The target was the bacterial chemotaxis protein CheW.

Target sequence: MSDDADRKRILRARAAILAQEPEESGAGEEQIEIVEFLLSDEHYAFESTYVGEVYPLKDLTPLPCTPPFVLGVINMRGKILSVIDLRRFFDLPVKGLSDLNKVIVLHDDAMEFGILADAILAARCIPRAGLLTSLPTLTEIRAEYLLGVTQERLVVLDGDKILSDRSIVVHEEA

Starting binder sequence: QEFYFDKKQNAKIRQIAYIMYYNFVKKNGKPSSKKEFEKFLKEAKKAFKKLGFEKNFEKLKEYLEEEYEKNQ

All structures and binding outcomes here were predicted by computation, and none was measured.

## Step 1: L51Q

The starting binder served as the first template. Its L51, in helix 2, lay against target T61, V73 and I74 and formed a backbone hydrogen bond to N75. L51Q left predicted binding about the same and was not kept. Glutamine preserved these contacts and added hydrogen bonds to target T61 and the backbone of D59, V73 and N75, perhaps offset by the cost of desolvating its amide.

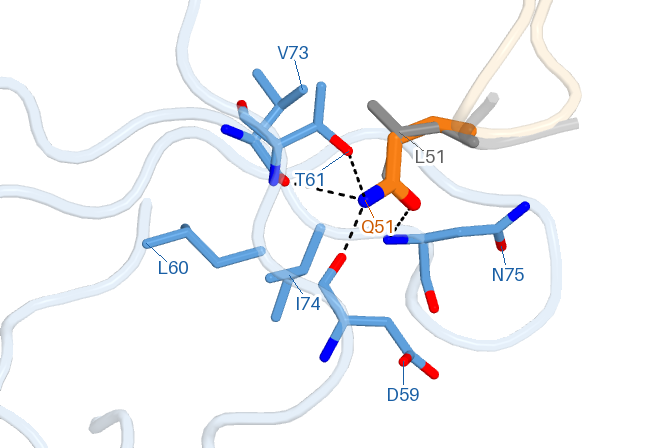
L51Q beside target D59, T61, V73, I74 and N75, with the old side chain gray, the new one orange and target residues blue. In every panel, a dashed line is a polar contact in that particular model; the text counts only contacts that most of the models share.

## Step 2: K8H

K8H replaced a helix 1 lysine that ran along target residues D109 to E112 and hydrogen-bonded to the backbone of D108 and M111. The modelled interface deteriorated. Histidine made no lasting contact, probably because it lacked lysine's reach and charged tip.

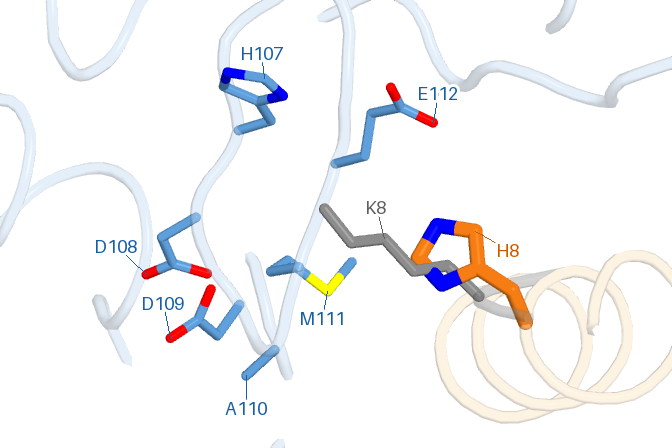
K8H with target residues H107 to E112.

## Step 3: A47D

Binder A47, in helix 2, only grazed target T61, P62 and L63. A47D caused a large predicted loss, and the binder could no longer be placed reliably. A carboxylate may have been too large and too costly to bury beside this mostly nonpolar loop.

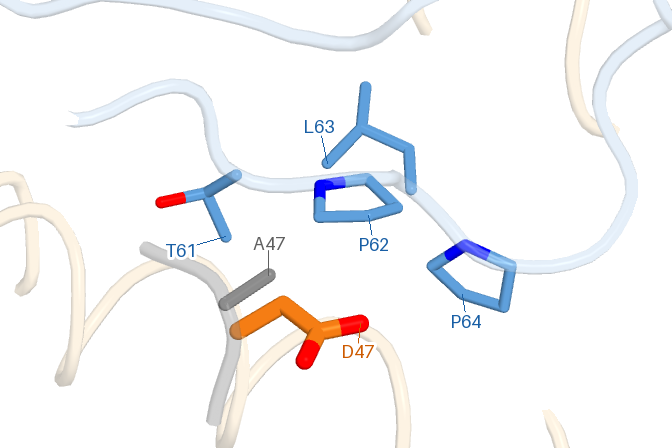
A47D beside target T61, P62, L63 and P64.

## Step 4: K8P

K8P removed the binder lysine that contacted target D108 to E112. The variant was far inferior by the score. Like histidine, proline held no stable contact with the target. It also lacks a backbone NH and may have distorted helix 1, which would explain the larger penalty.

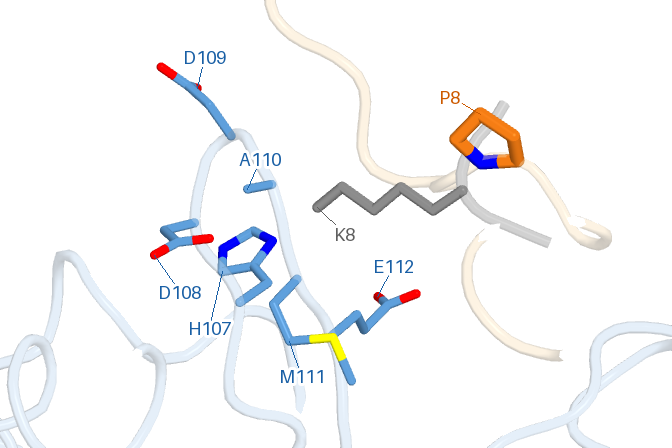
K8P with target residues H107 to E112.

## Step 5: R14Y

In helix 1, R14Y replaced an arginine that formed a salt bridge with target E172. Predicted binding was much weaker, and no dependable binding geometry emerged. Loss of the charge pair or poor accommodation of the ring could have contributed, but the cause remained unresolved.

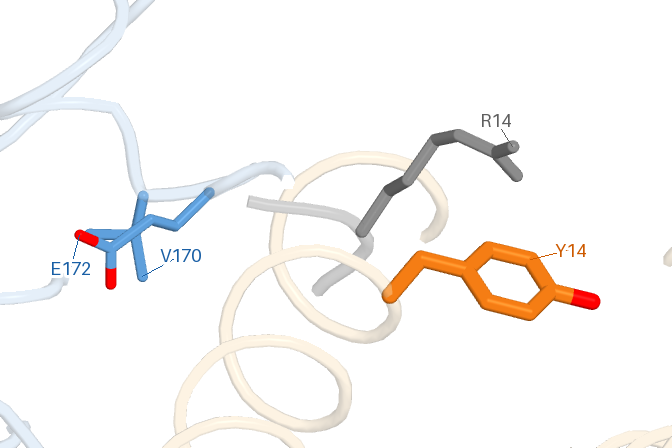
R14Y near target V170 and E172.

## Step 6: E43N

Binder E43, in helix 2, rested on target P64. E43N was level with the template by the score and was not adopted. Asparagine touched the same proline, suggesting that this contact did not need a negative charge.

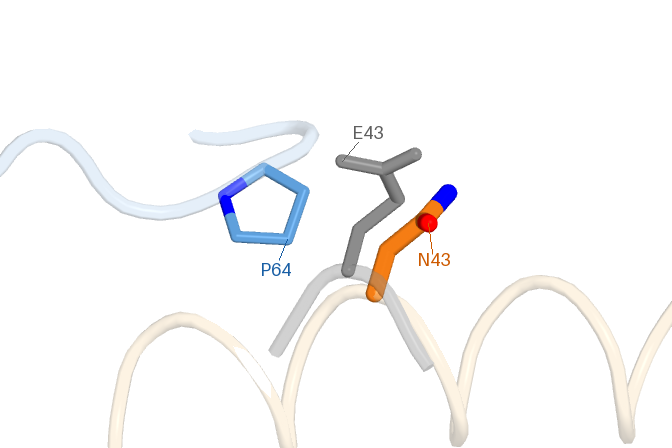
E43N beside target P64.

## Step 7: F53L

F53L exchanged a helix 3 ring that covered target N75, G78, K79 and I80 for a smaller hydrophobic group. There was no clear predicted gain or loss, so the template stood. Leucine retained all but the K79 contact. Binder Q9 lost its hydrogen bonds to the target backbone, while binder D6 gained a possibly compensating salt bridge with target K79.

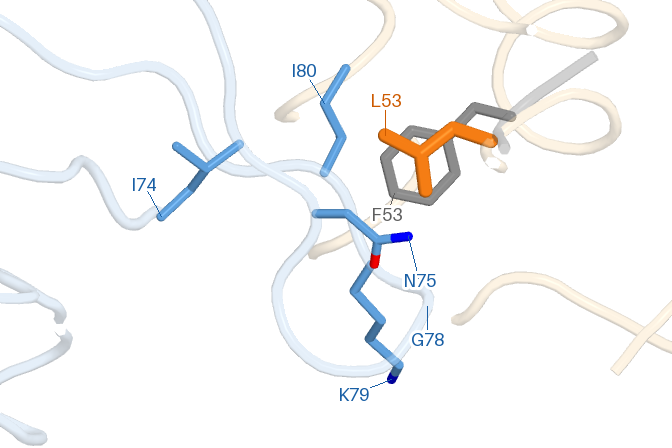
F53L with target N75, G78, K79 and I80.

## Step 8: M20R

Binder M20, in helix 1, sat against target L63 and P64. With M20R, the modelled interface deteriorated sharply and the binder's placement became uncertain. These nonpolar target residues probably offered nothing to stabilize a buried positive charge.

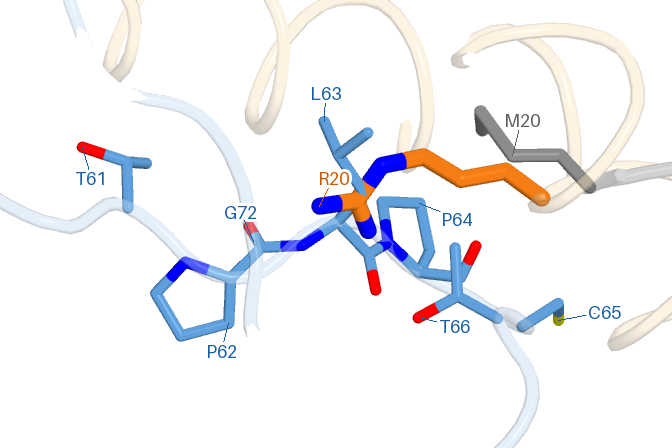
M20R, laid onto the template's pose, near target L63, P64 and C65.

## Step 9: L51E

L51E put an acid in place of the binder leucine adjoining target T61, V73, I74 and N75. The result was a predicted loss. Glutamate hydrogen-bonded to target T61 and N75 but lost contact with V73. Unlike glutamine, its side chain cannot donate hydrogen bonds to backbone carbonyls, and its charge was probably harder to bury.

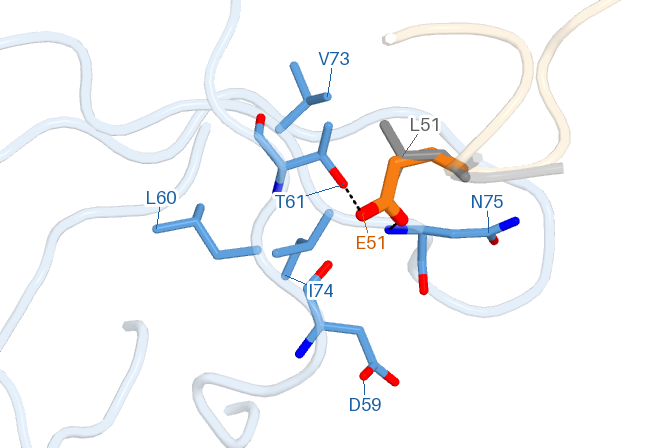
L51E among target T61, V73, I74 and N75.

## Step 10: A44S

A44S added a hydroxyl to a helix 2 alanine that made only glancing contact with target P64. Predicted binding was weaker. Serine touched P64 just as lightly, so the local contacts did not explain the result. Its lower helix propensity may have mattered.

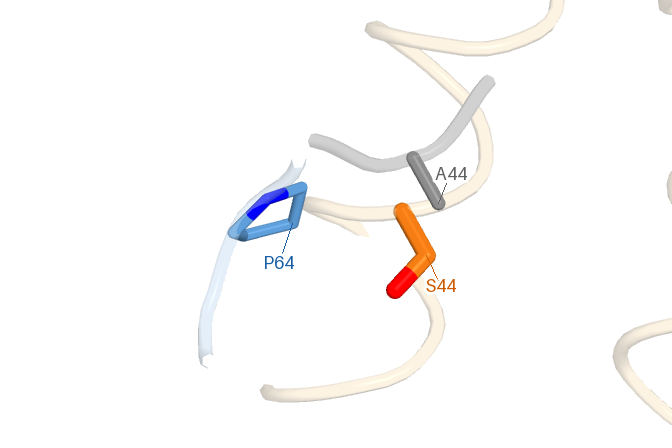
A44S beside target P64.

## Step 11: N23G

N23G removed a helix 1 side chain that lay against target C65, T66 and P67 and hydrogen-bonded to the backbone of C65 and T66. The modelled interface improved, and the variant became the template. Glycine only brushed target C65 and V169, while binder I19 shifted from target I168 to V169. Removing bulk may have let the helix settle more favorably, outweighing the lost hydrogen bonds.

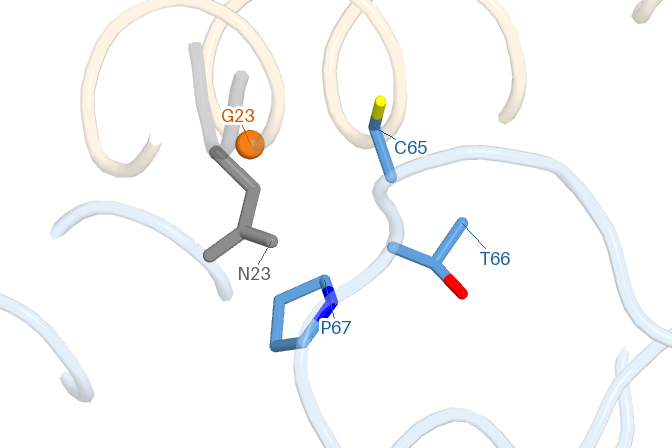
N23G beside target C65, T66 and P67.

## Step 12: L51Y

On the new template, L51Y replaced the leucine that still contacted target T61, V73, I74 and N75. The change was inferior by the score. Tyrosine kept the backbone bond to target N75 and lay on D59 and T61, but left V73 and I74. Binder Q9 also lost its hydrogen bonds to target G78 and I80. The ring was probably too bulky for this site.

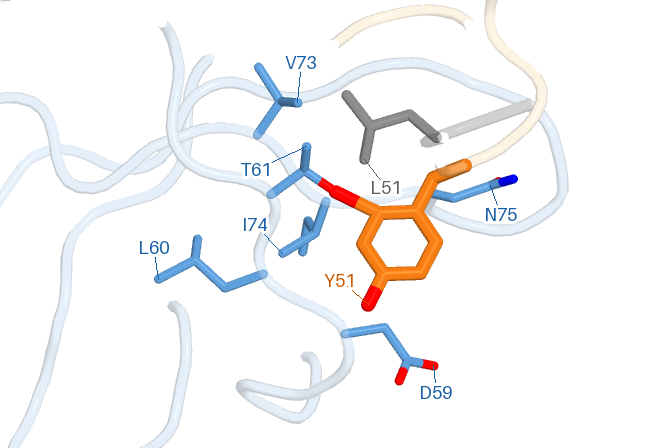
L51Y with target D59, T61, V73, I74 and N75.

## Step 13: K12L

Binder K12, in helix 1, lay against target I80 and E112, hydrogen-bonding to the backbone of the former and forming a salt bridge with the latter. K12L made little difference to predicted binding and was not carried forward. Leucine contacted target I80, L81 and M111, so nonpolar packing apparently made up for the lost polar interactions.

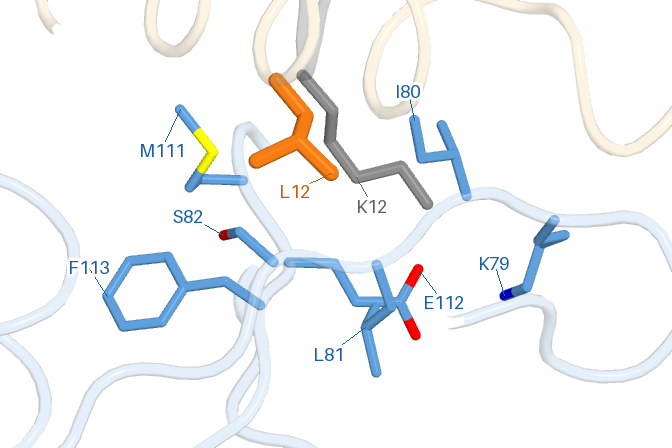
K12L among target I80, L81, M111 and E112.

## Step 14: F24L

F24L shortened a helix 1 residue that leaned on target C65. The score hardly moved, and phenylalanine stayed in the template. Leucine also reached C65, suggesting that an aromatic ring was unnecessary there.

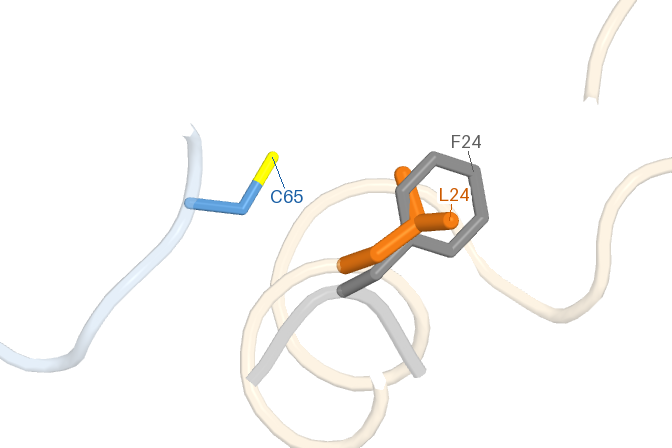
F24L beside target C65.

## Step 15: Y4S

Y4, in the binder's N-terminal loop, touched target K79. Predicted binding was essentially unchanged by Y4S, which was not retained. Serine had no persistent target contact, implying that the tyrosine had contributed little.

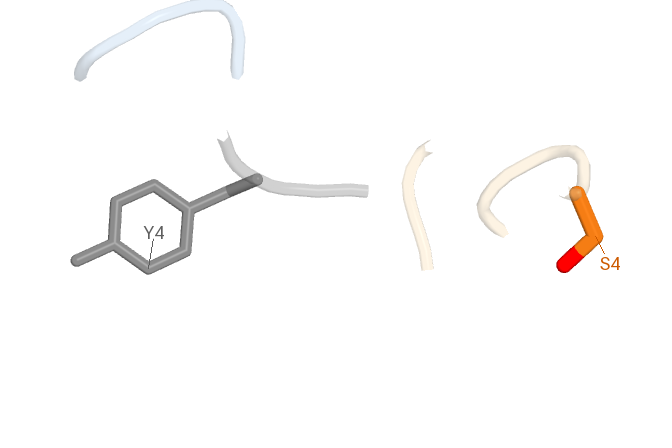
Y4S, with the old binder laid onto the new pose and no target residue close enough to be drawn.

## Step 16: L51Q

L51Q was tried again, now alongside binder G23, replacing the leucine next to target T61, V73, I74 and N75. Predicted binding was stronger, and this variant became the template. As before, glutamine kept leucine's contacts and hydrogen-bonded to target T61 and the backbone of D59, V73 and N75. Binder K50 also gained contact with target T61, binder Q9 with target K79, and binder Y22 with target V170.

An uncharged amide that both donates and accepts hydrogen bonds plausibly suited this exposed backbone. Its own contacts matched those in step 1, however, and did not explain the different outcome. The benefit may have depended on N23G.

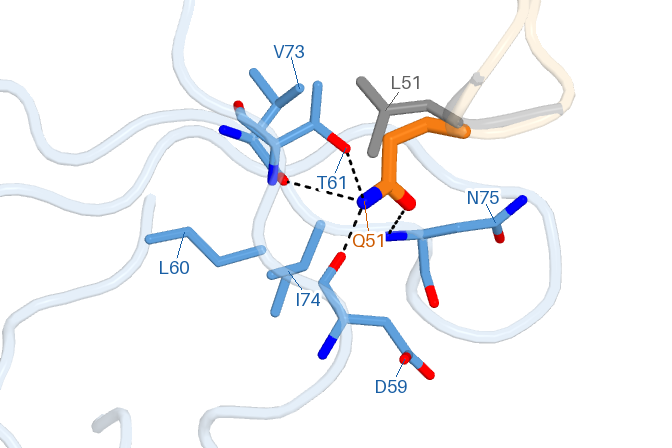
L51Q with target D59, T61, V73, I74 and N75.

## Step 17: K12T

K12T replaced the binder lysine that spanned target I80 and E112. A predicted loss followed. Threonine touched I80 and hydrogen-bonded to the E112 backbone, but made no salt bridge. Because leucine had been tolerated without that bridge, threonine's shorter reach or poorer fit to a helix was the likelier cause.

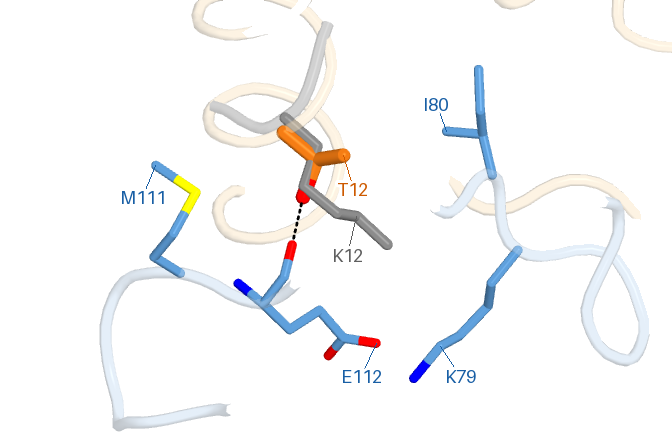
K12T near target K79, I80, M111 and E112.

## Step 18: I16A

I16A trimmed a helix 1 side chain that rested on target I80. The variant was comparable by the score, and the template was unchanged. Alanine only skimmed target L63. New hydrogen bonds from binder Q15 to target S82 and from binder Y18 to the backbone of target R166 may have offset the lost packing.

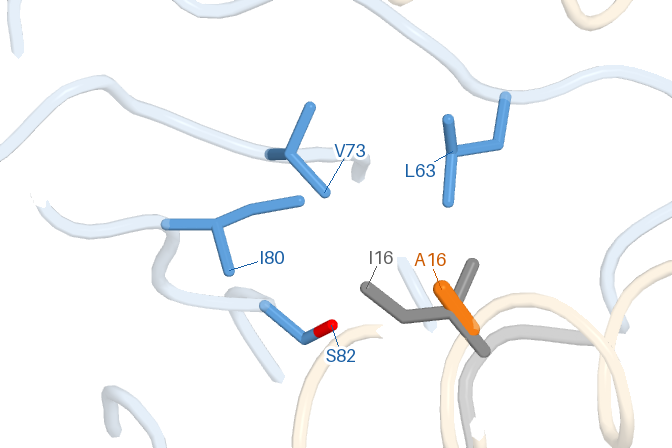
I16A with target L63, V73, I80 and S82.

## The final design and what the predictions favor

The best design carried N23G and L51Q. It was far superior to the start by the score, and its interface was predicted with confidence.

Final binder sequence: QEFYFDKKQNAKIRQIAYIMYYGFVKKNGKPSSKKEFEKFLKEAKKAFKKQGFEKNFEKLKEYLEEEYEKNQ

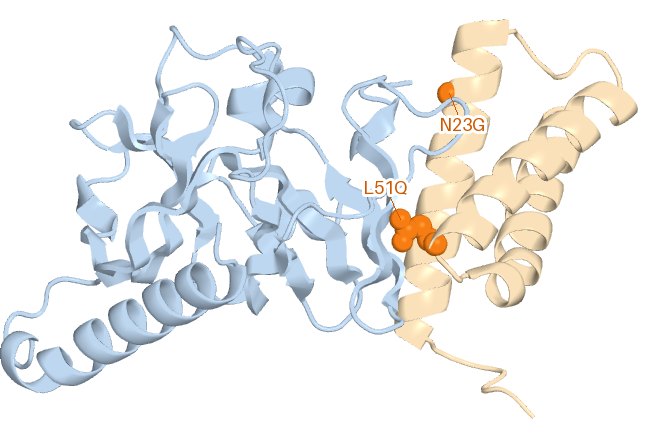
The final complex, with the target pale blue, the binder pale orange and the changes N23G and L51Q as orange spheres.

Against CheW, the predictions favor a nonpolar binder face with polar anchors at its edges. Binder I19, M20, F24, F40 and F48 covered the target loop from L63 to P67, while binder I16, F48 and F53 met target I80, and binder Y18 and Y22 met target V170. Binder K8, Q9, K12 and Q51 hydrogen-bonded to the target backbone. Several of these positions were never varied, so their roles rest on modelled contacts alone.

The favored binder residues are lysine at 8, a longer side chain such as lysine or leucine at 12, arginine at 14, methionine at 20, and alanine at 44 and 47, together with glycine at 23 and glutamine at 51. Positions 4, 16, 24, 43 and 53 each tolerated a smaller residue. The predictions disfavor arginine at 20 and aspartate at 47, both charges beside the target's nonpolar loop. They also weigh against histidine or proline at 8, threonine at 12, tyrosine at 14, serine at 44, and an acid or bulky ring at 51.